Target, a STAS domain-containing protein from Streptomycetaceae: MLDVAGDLVQGTGPLLHAAVTGALTTHPSPRELLMDLSELRFCDSGGLNALVRAHRHAREAGTELHLLNPTTPVAFLLHLTGMAQVLRVSPDPAAATIHGAAGAP

Starting minibinder: PSLKEIVGAVRYLLPALVRMVKRLGAVIPPKIQKKFIREAAKFVKDNGLDPKRLHKDPKFIRFIRRFLAKNGYKKALRKMDALRNGALN

All structures and outcomes here come from computed predictions, and no affinity has been measured.

## Round 1: L13A

The edit L13A shortens a leucine in the binder's first helix that rests against target Phe76. The variant is predicted to bind worse than the starting design, which remains the current lead. Ala13 still reaches Phe76, while binder Leu83 loses touch with target Leu48. A methyl group probably covers the aromatic ring less fully than leucine does.

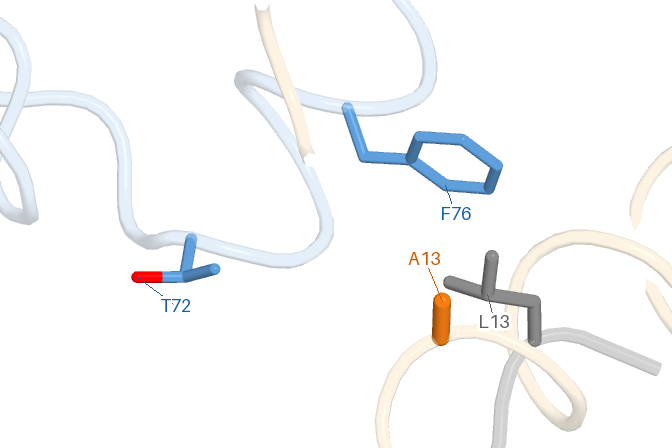
L13A beside target Thr72 and Phe76, with the old side chain in gray, the new one in orange and target residues in blue. Each close-up shows one of several predicted models, with close polar atoms joined by dashes; some don't hold up in repeat predictions, and the text doesn't count them.

## Round 2: A87L

Binder Ala87, in helix 4, touches target Val52 and Val86, and its backbone hydrogen-bonds to target His55 and Arg59. With A87L, the design is predicted to bind better and becomes the current lead. The leucine keeps those interactions and adds side-chain contact with the target's His55, Met83 and Leu87, although binder Ala16 slips off target Leu77. It appears to fill a largely hydrophobic pocket that alanine leaves partly empty.

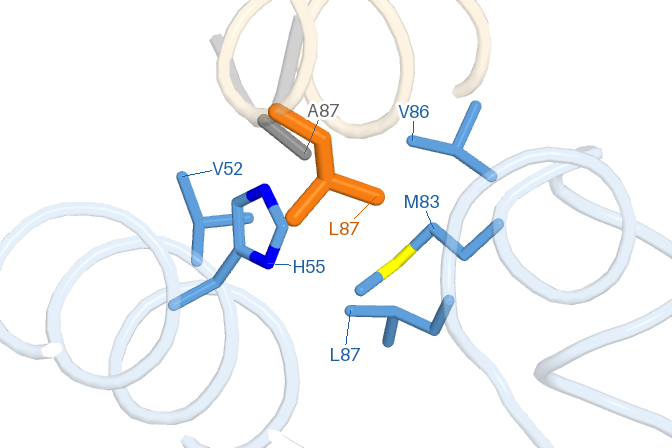
A87L among target Val52, His55, Met83, Val86 and Leu87.

## Round 3: L17Y

L17Y puts tyrosine in place of a helix 1 leucine that lies against target Phe76. Predicted binding is about the same, and the current lead stands. Tyr17 also meets Phe76, while binder Ala16 trades that residue for target Leu77. The phenol ring finds no new partner, so it seems only to take over the leucine's role.

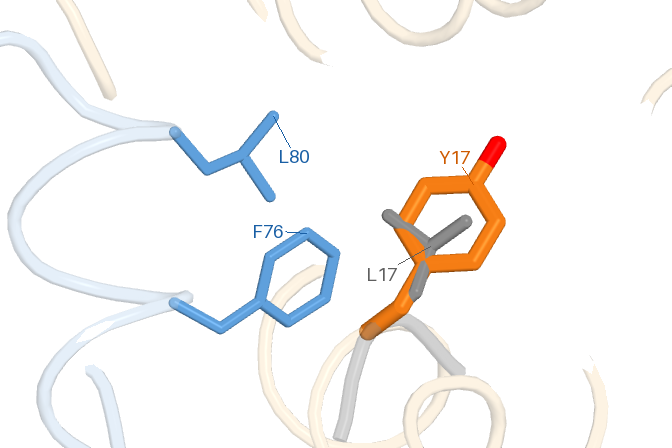
L17Y near target Phe76 and Leu80.

## Round 4: L87M

Binder Leu87, which occupies the pocket formed by target Val52, His55, Met83, Val86 and Leu87, becomes methionine in L87M. This version is predicted to bind worse than the current lead. Methionine touches the same residues, but the backbone hydrogen bonds to target His55 and Arg59 disappear. The longer, more flexible side chain may fit only by shifting the end of the helix.

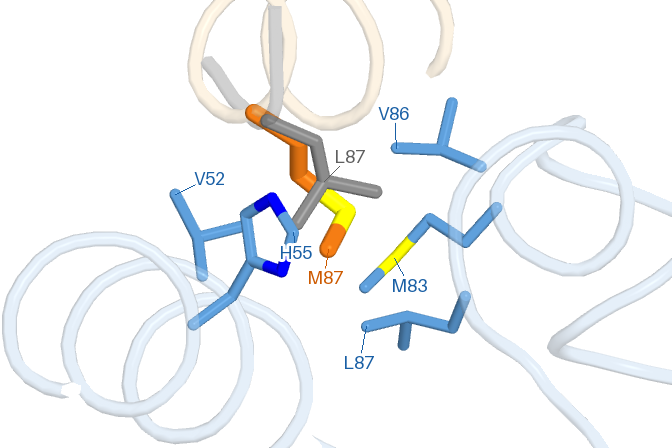
L87M with target Val52, His55, Met83, Val86 and Leu87.

## Round 5: L87Q

L87Q places glutamine at the same binder position, where leucine spans the pocket from target Val52 to Val86. The result is predicted to bind far worse, and leucine stays. Gln87 retains only Val52 and makes neither backbone hydrogen bond. Binder Leu24 and Leu83 also lose target Ser45 and Leu48, respectively, though binder Ala16 regains target Leu77. Burying a polar amide among hydrophobic side chains is costly, which may explain its withdrawal from the pocket.

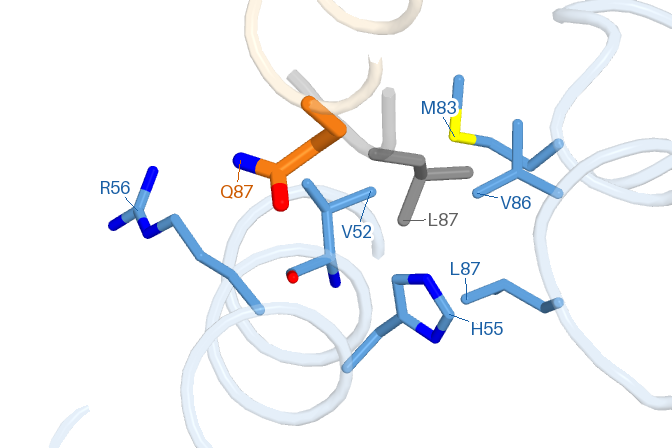
L87Q with target Val52, His55, Arg56, Met83, Val86 and Leu87.

## Round 6: G86L

Binder Gly86, in helix 4, only grazes target Val52 and Arg56. Once G86L gives it a side chain, the design is predicted to bind worse, so the edit is dropped. Leu86 settles against Val52, and binder Ala16 picks up target Leu77. These gains do not explain the decline, but the helix may pass too close to the target here to carry a bulky group comfortably.

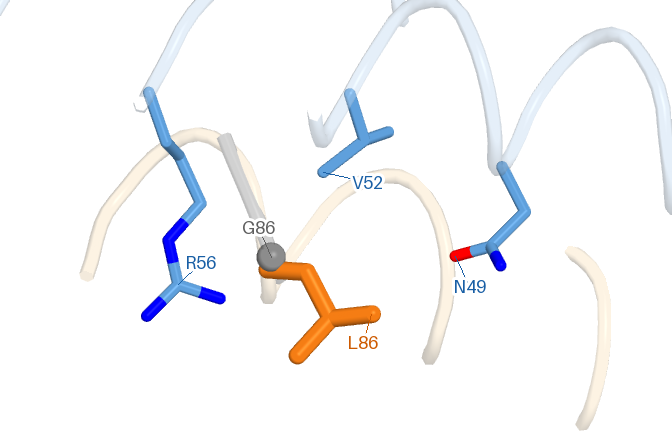
G86L near target Asn49, Val52 and Arg56.

## Round 7: R65K

In helix 3, binder Arg65 donates a hydrogen bond to the backbone of target Leu80, and R65K exchanges it for lysine. Despite the conserved charge, the variant is predicted to bind worse and is set aside. Lys65 keeps the bond and also leans on Leu80, and binder Ala16 reaches target Leu77. However, binder Leu87 loses its backbone hydrogen bond to target Arg59. Arginine's longer reach may support a pose that better suits helix 4.

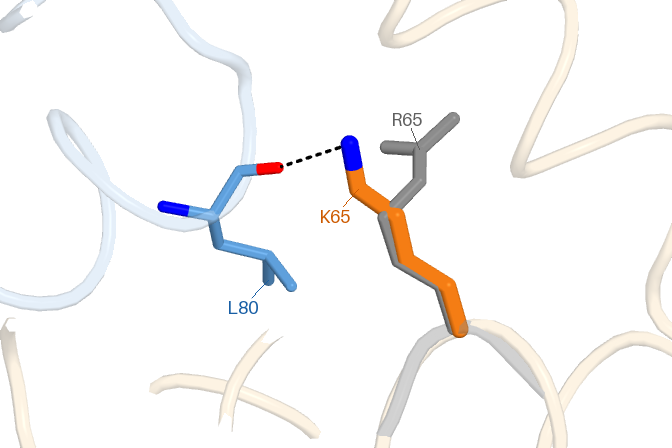
R65K at target Leu80, with the old binder laid onto the new pose.

## Round 8: N89Q

N89Q lengthens the binder's last residue, an asparagine in only faint contact with target Arg56 and Arg59. The design is predicted to bind about as well as the current lead, which is kept. Gln89 forms a hydrogen bond to Arg56. At a chain end that is probably mobile and exposed, such a bond competes with water and may be worth little.

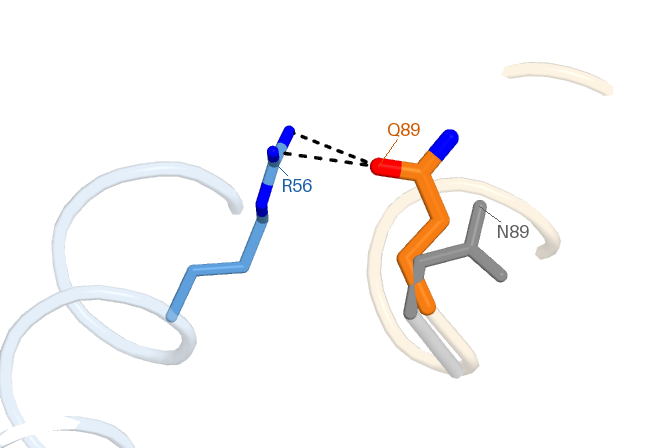
N89Q beside target Arg56.

## Round 9: H55W

The binder's own His55 lies in a loop and touches target Thr72 and Phe76. H55W enlarges it to tryptophan, with essentially no change in predicted binding, and the edit is not adopted. Trp55 keeps both partners and extends to target Ala75, His79, Asp92 and Pro93. The wider footprint brings no evident benefit, perhaps because the ring lies across a partly polar rim.

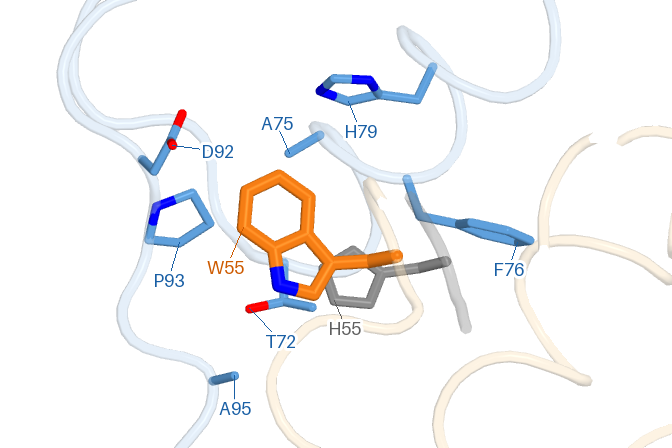
H55W with target Thr72, Ala75, Phe76, His79, Asp92, Pro93 and Ala95.

## Round 10: L83I

Binder Leu83, in helix 4, sits against target Leu48 and Asn49. Its isomer, introduced by L83I, is predicted to bind worse, leaving the current lead in place. Ile83 keeps Leu48 but swaps Asn49 for target Ser45, which binder Leu24 no longer touches. New polar links from binder His55 and Lys56 to target Asp92 do not compensate. Branching next to the backbone may fit this spot poorly and is also less favorable in a helix.

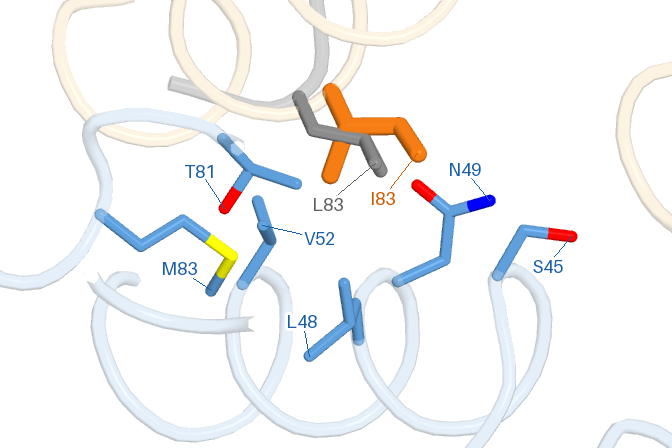
L83I among target Ser45, Leu48, Asn49, Val52, Thr81 and Met83.

## Round 11: R84M

R84M removes the charge from a helix 4 arginine that lies over target Gly82. The edited binder is predicted to bind far worse, so arginine is retained. Met84 touches target Gly82, Met83 and Val86, but binder Met80 loses target Thr81 and binder Leu88 loses target Val86. The methionine may gain its contacts by unseating its neighbors, although this alone hardly accounts for so large a drop.

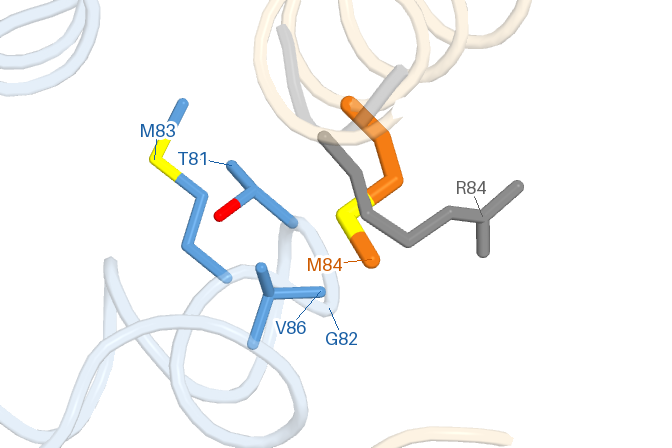
R84M near target Thr81, Gly82, Met83 and Val86.

## Round 12: L83F

L83F brings an aromatic ring to binder position 83, where leucine meets target Leu48 and Asn49. This variant is predicted to bind neither better nor worse, and the current lead is unchanged. Phe83 holds both contacts and adds target Ser45, Thr81 and Met83, while binder Leu24 gives up Ser45. Taken with L83I, this suggests that the site tolerates extra bulk more readily than branching close to the backbone.

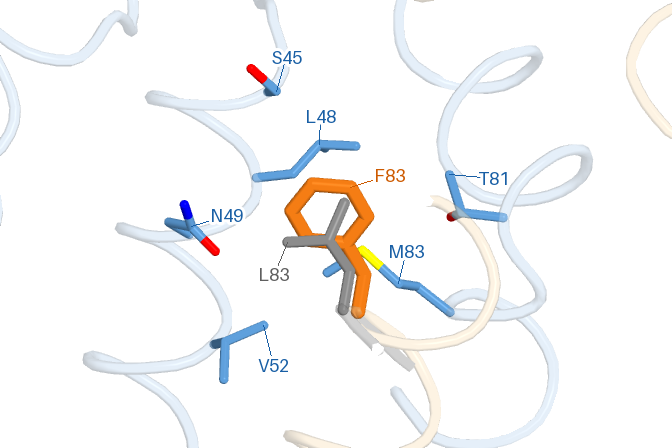
L83F among target Ser45, Leu48, Asn49, Val52, Thr81 and Met83.

## Round 13: R23K

Binder Arg23, in helix 1, lies against target Asp44 and forms a salt bridge with it. After R23K, predicted binding is much as before, and arginine stays. Lys23 reproduces both the contact and the salt bridge. A positive charge on a long side chain seems sufficient here, whichever residue supplies it.

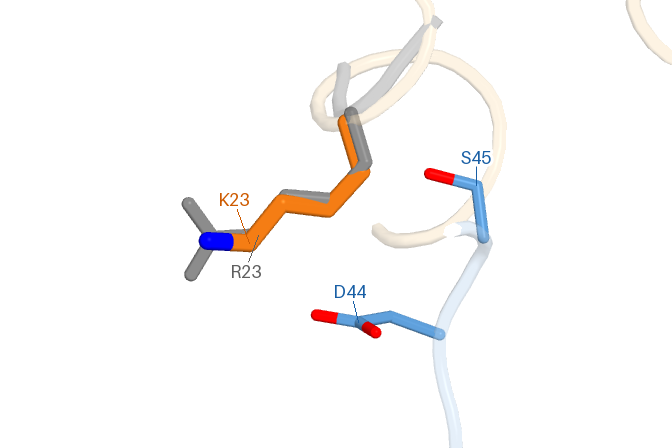
R23K beside target Asp44 and Ser45.

## Round 14: L88D

Near the end of helix 4, binder Leu88 touches target Val86, and L88D replaces it with an acidic residue. The variant is predicted to bind about equally well and is not carried forward. Asp88 leaves Val86 and only brushes target Arg59, forming no salt bridge, while binder Leu83 gains target Ser45. The leucine's hydrophobic contact therefore seems to contribute little.

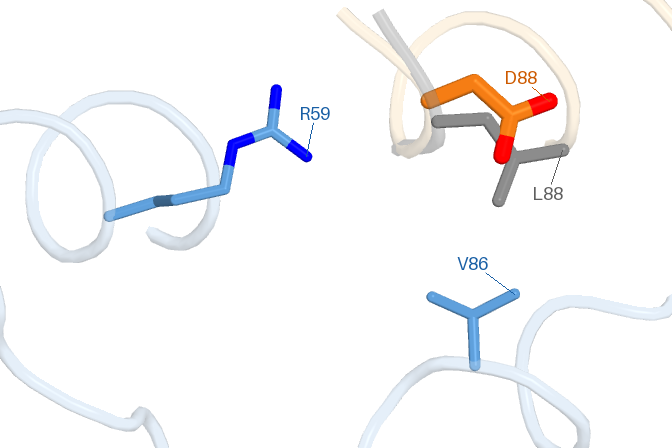
L88D near target Arg59 and Val86.

## Round 15: G86Y

G86Y installs tyrosine where the binder's glycine skims target Val52 and Arg56. Compared with the current lead, this design is predicted to bind far worse, and glycine is kept. Tyr86 contacts both residues and hydrogen-bonds to Arg56. Binder Leu83 shifts from target Asn49 to target Met83, and binder Ala16 gains target Leu77. As with G86L, added contacts accompany a poorer outcome, which suggests that bulk here disturbs the seating of helix 4.

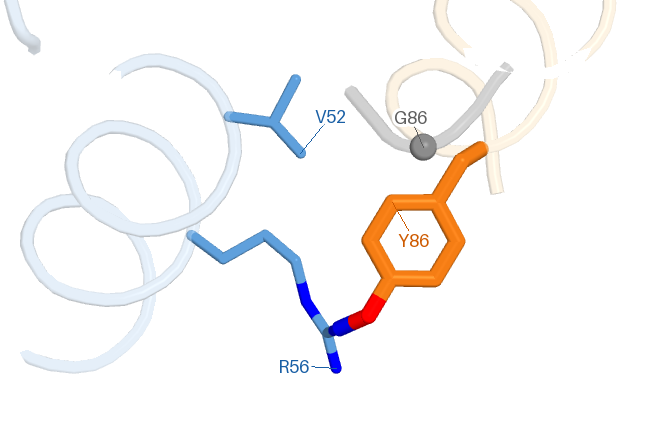
G86Y beside target Val52 and Arg56.

## Round 16: L87I

L87I moves the branch point of binder Leu87, the residue lodged among target Val52, His55, Met83, Val86 and Leu87. The isoleucine variant is predicted to bind far worse and is discarded. Ile87 touches only Val52, and both backbone hydrogen bonds are gone. Binder Leu83 also moves from target Asn49 to Ser45, which binder Leu24 loses. Since isoleucine is as hydrophobic as leucine, the pocket appears to select for shape as well.

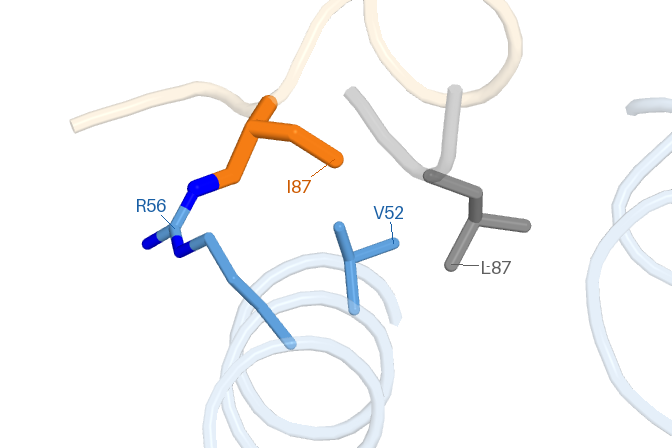
L87I near target Val52 and Arg56, with the old binder laid onto the new pose.

## Round 17: A16W

In the current lead, Ala16 of helix 1 touches only target Phe76. A16W swaps it for tryptophan, and the design is predicted to bind better, making it the current lead. Trp16 spans target Phe42, Pro73, Phe76 and Leu77, and no contacts are lost elsewhere. The broad indole ring probably covers an aromatic and aliphatic patch that alanine is too small to shield from water.

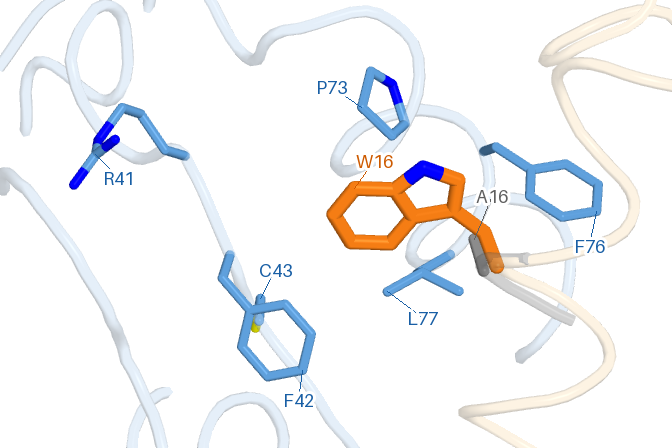
A16W among target Arg41, Phe42, Cys43, Pro73, Phe76 and Leu77.

## Round 18: R19M

One helical turn from Trp16, binder Arg19 rests on target Phe42 without forming a salt bridge. With R19M added, the binder is predicted to bind better, and it takes over as the current lead. Met19 keeps Phe42 and also touches target Asp44, while binder Leu17 extends to target Leu80. Methionine likely offers the phenyl ring a nonpolar partner without bringing an unpaired charge to the edge of the patch.

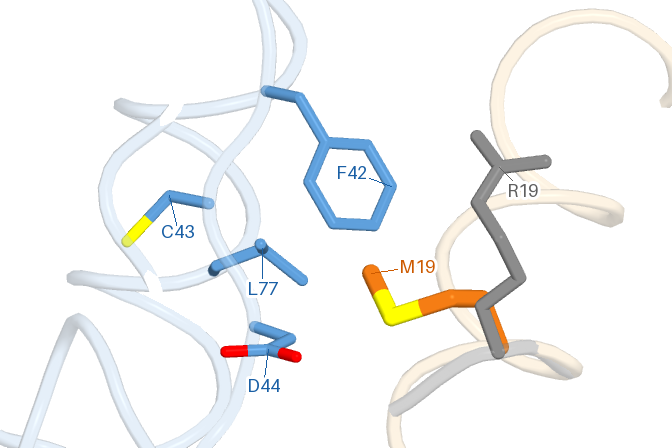
R19M with target Phe42, Cys43, Asp44 and Leu77.

## Round 19: L88Y

L88Y substitutes tyrosine for binder Leu88, which still touches target Val86. Predicted binding stays about level, so the current lead is retained. Tyr88 makes the same contact and adds none. Together with L88D, this points to a peripheral position that accepts quite different side chains.

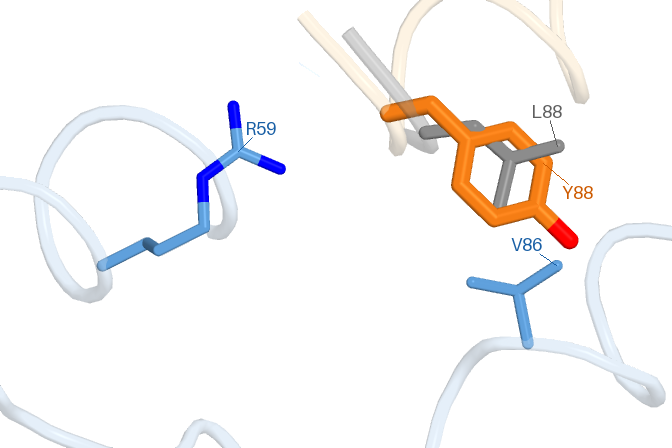
L88Y near target Arg59 and Val86.

## Final design and target preferences

The best design overall comes from round 18 and carries A87L, A16W and R19M. It is predicted to bind far better than the starting design, and its modelled interface is a confident one.

Final sequence: PSLKEIVGAVRYLLPWLVMMVKRLGAVIPPKIQKKFIREAAKFVKDNGLDPKRLHKDPKFIRFIRRFLAKNGYKKALRKMDALRNGLLN

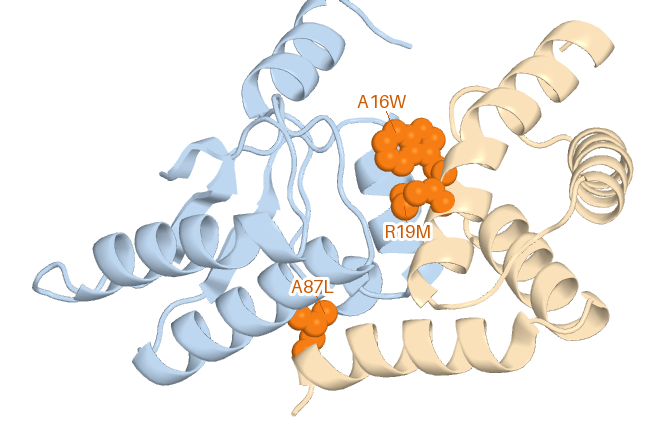
The final complex, with the target in pale blue, the binder in pale orange and side chains that differ from the start as orange spheres.

The predictions favor a binder that covers two largely hydrophobic regions. One is the surface around target Phe42, Pro73, Phe76, Leu77 and Leu80. There they favor tryptophan at binder position 16, methionine over arginine at 19 and leucine over alanine at 13. Binder Tyr12, Met20, Ile61 and Ile64 also line this surface, but no edit tests them. The other is the pocket among target Val52, His55, Met83, Val86 and Leu87. It prefers leucine at binder position 87, with the backbone hydrogen-bonded to target His55 and Arg59, over smaller, more flexible, polar or beta-branched residues.

Around these regions, the predictions favor keeping binder Arg65, Arg84 and Gly86, with leucine or phenylalanine at 83. Either arginine or lysine at 23 can pair with target Asp44, and binder positions 17, 55, 88 and 89 tolerate the edits tried. The changes to avoid are bulk at 86, beta-branching at 83 or 87, lysine at 65 and methionine at 84. Extra contacts alone are a poor guide, since they improve predicted binding here only when they add nonpolar coverage and leave helix 4 seated.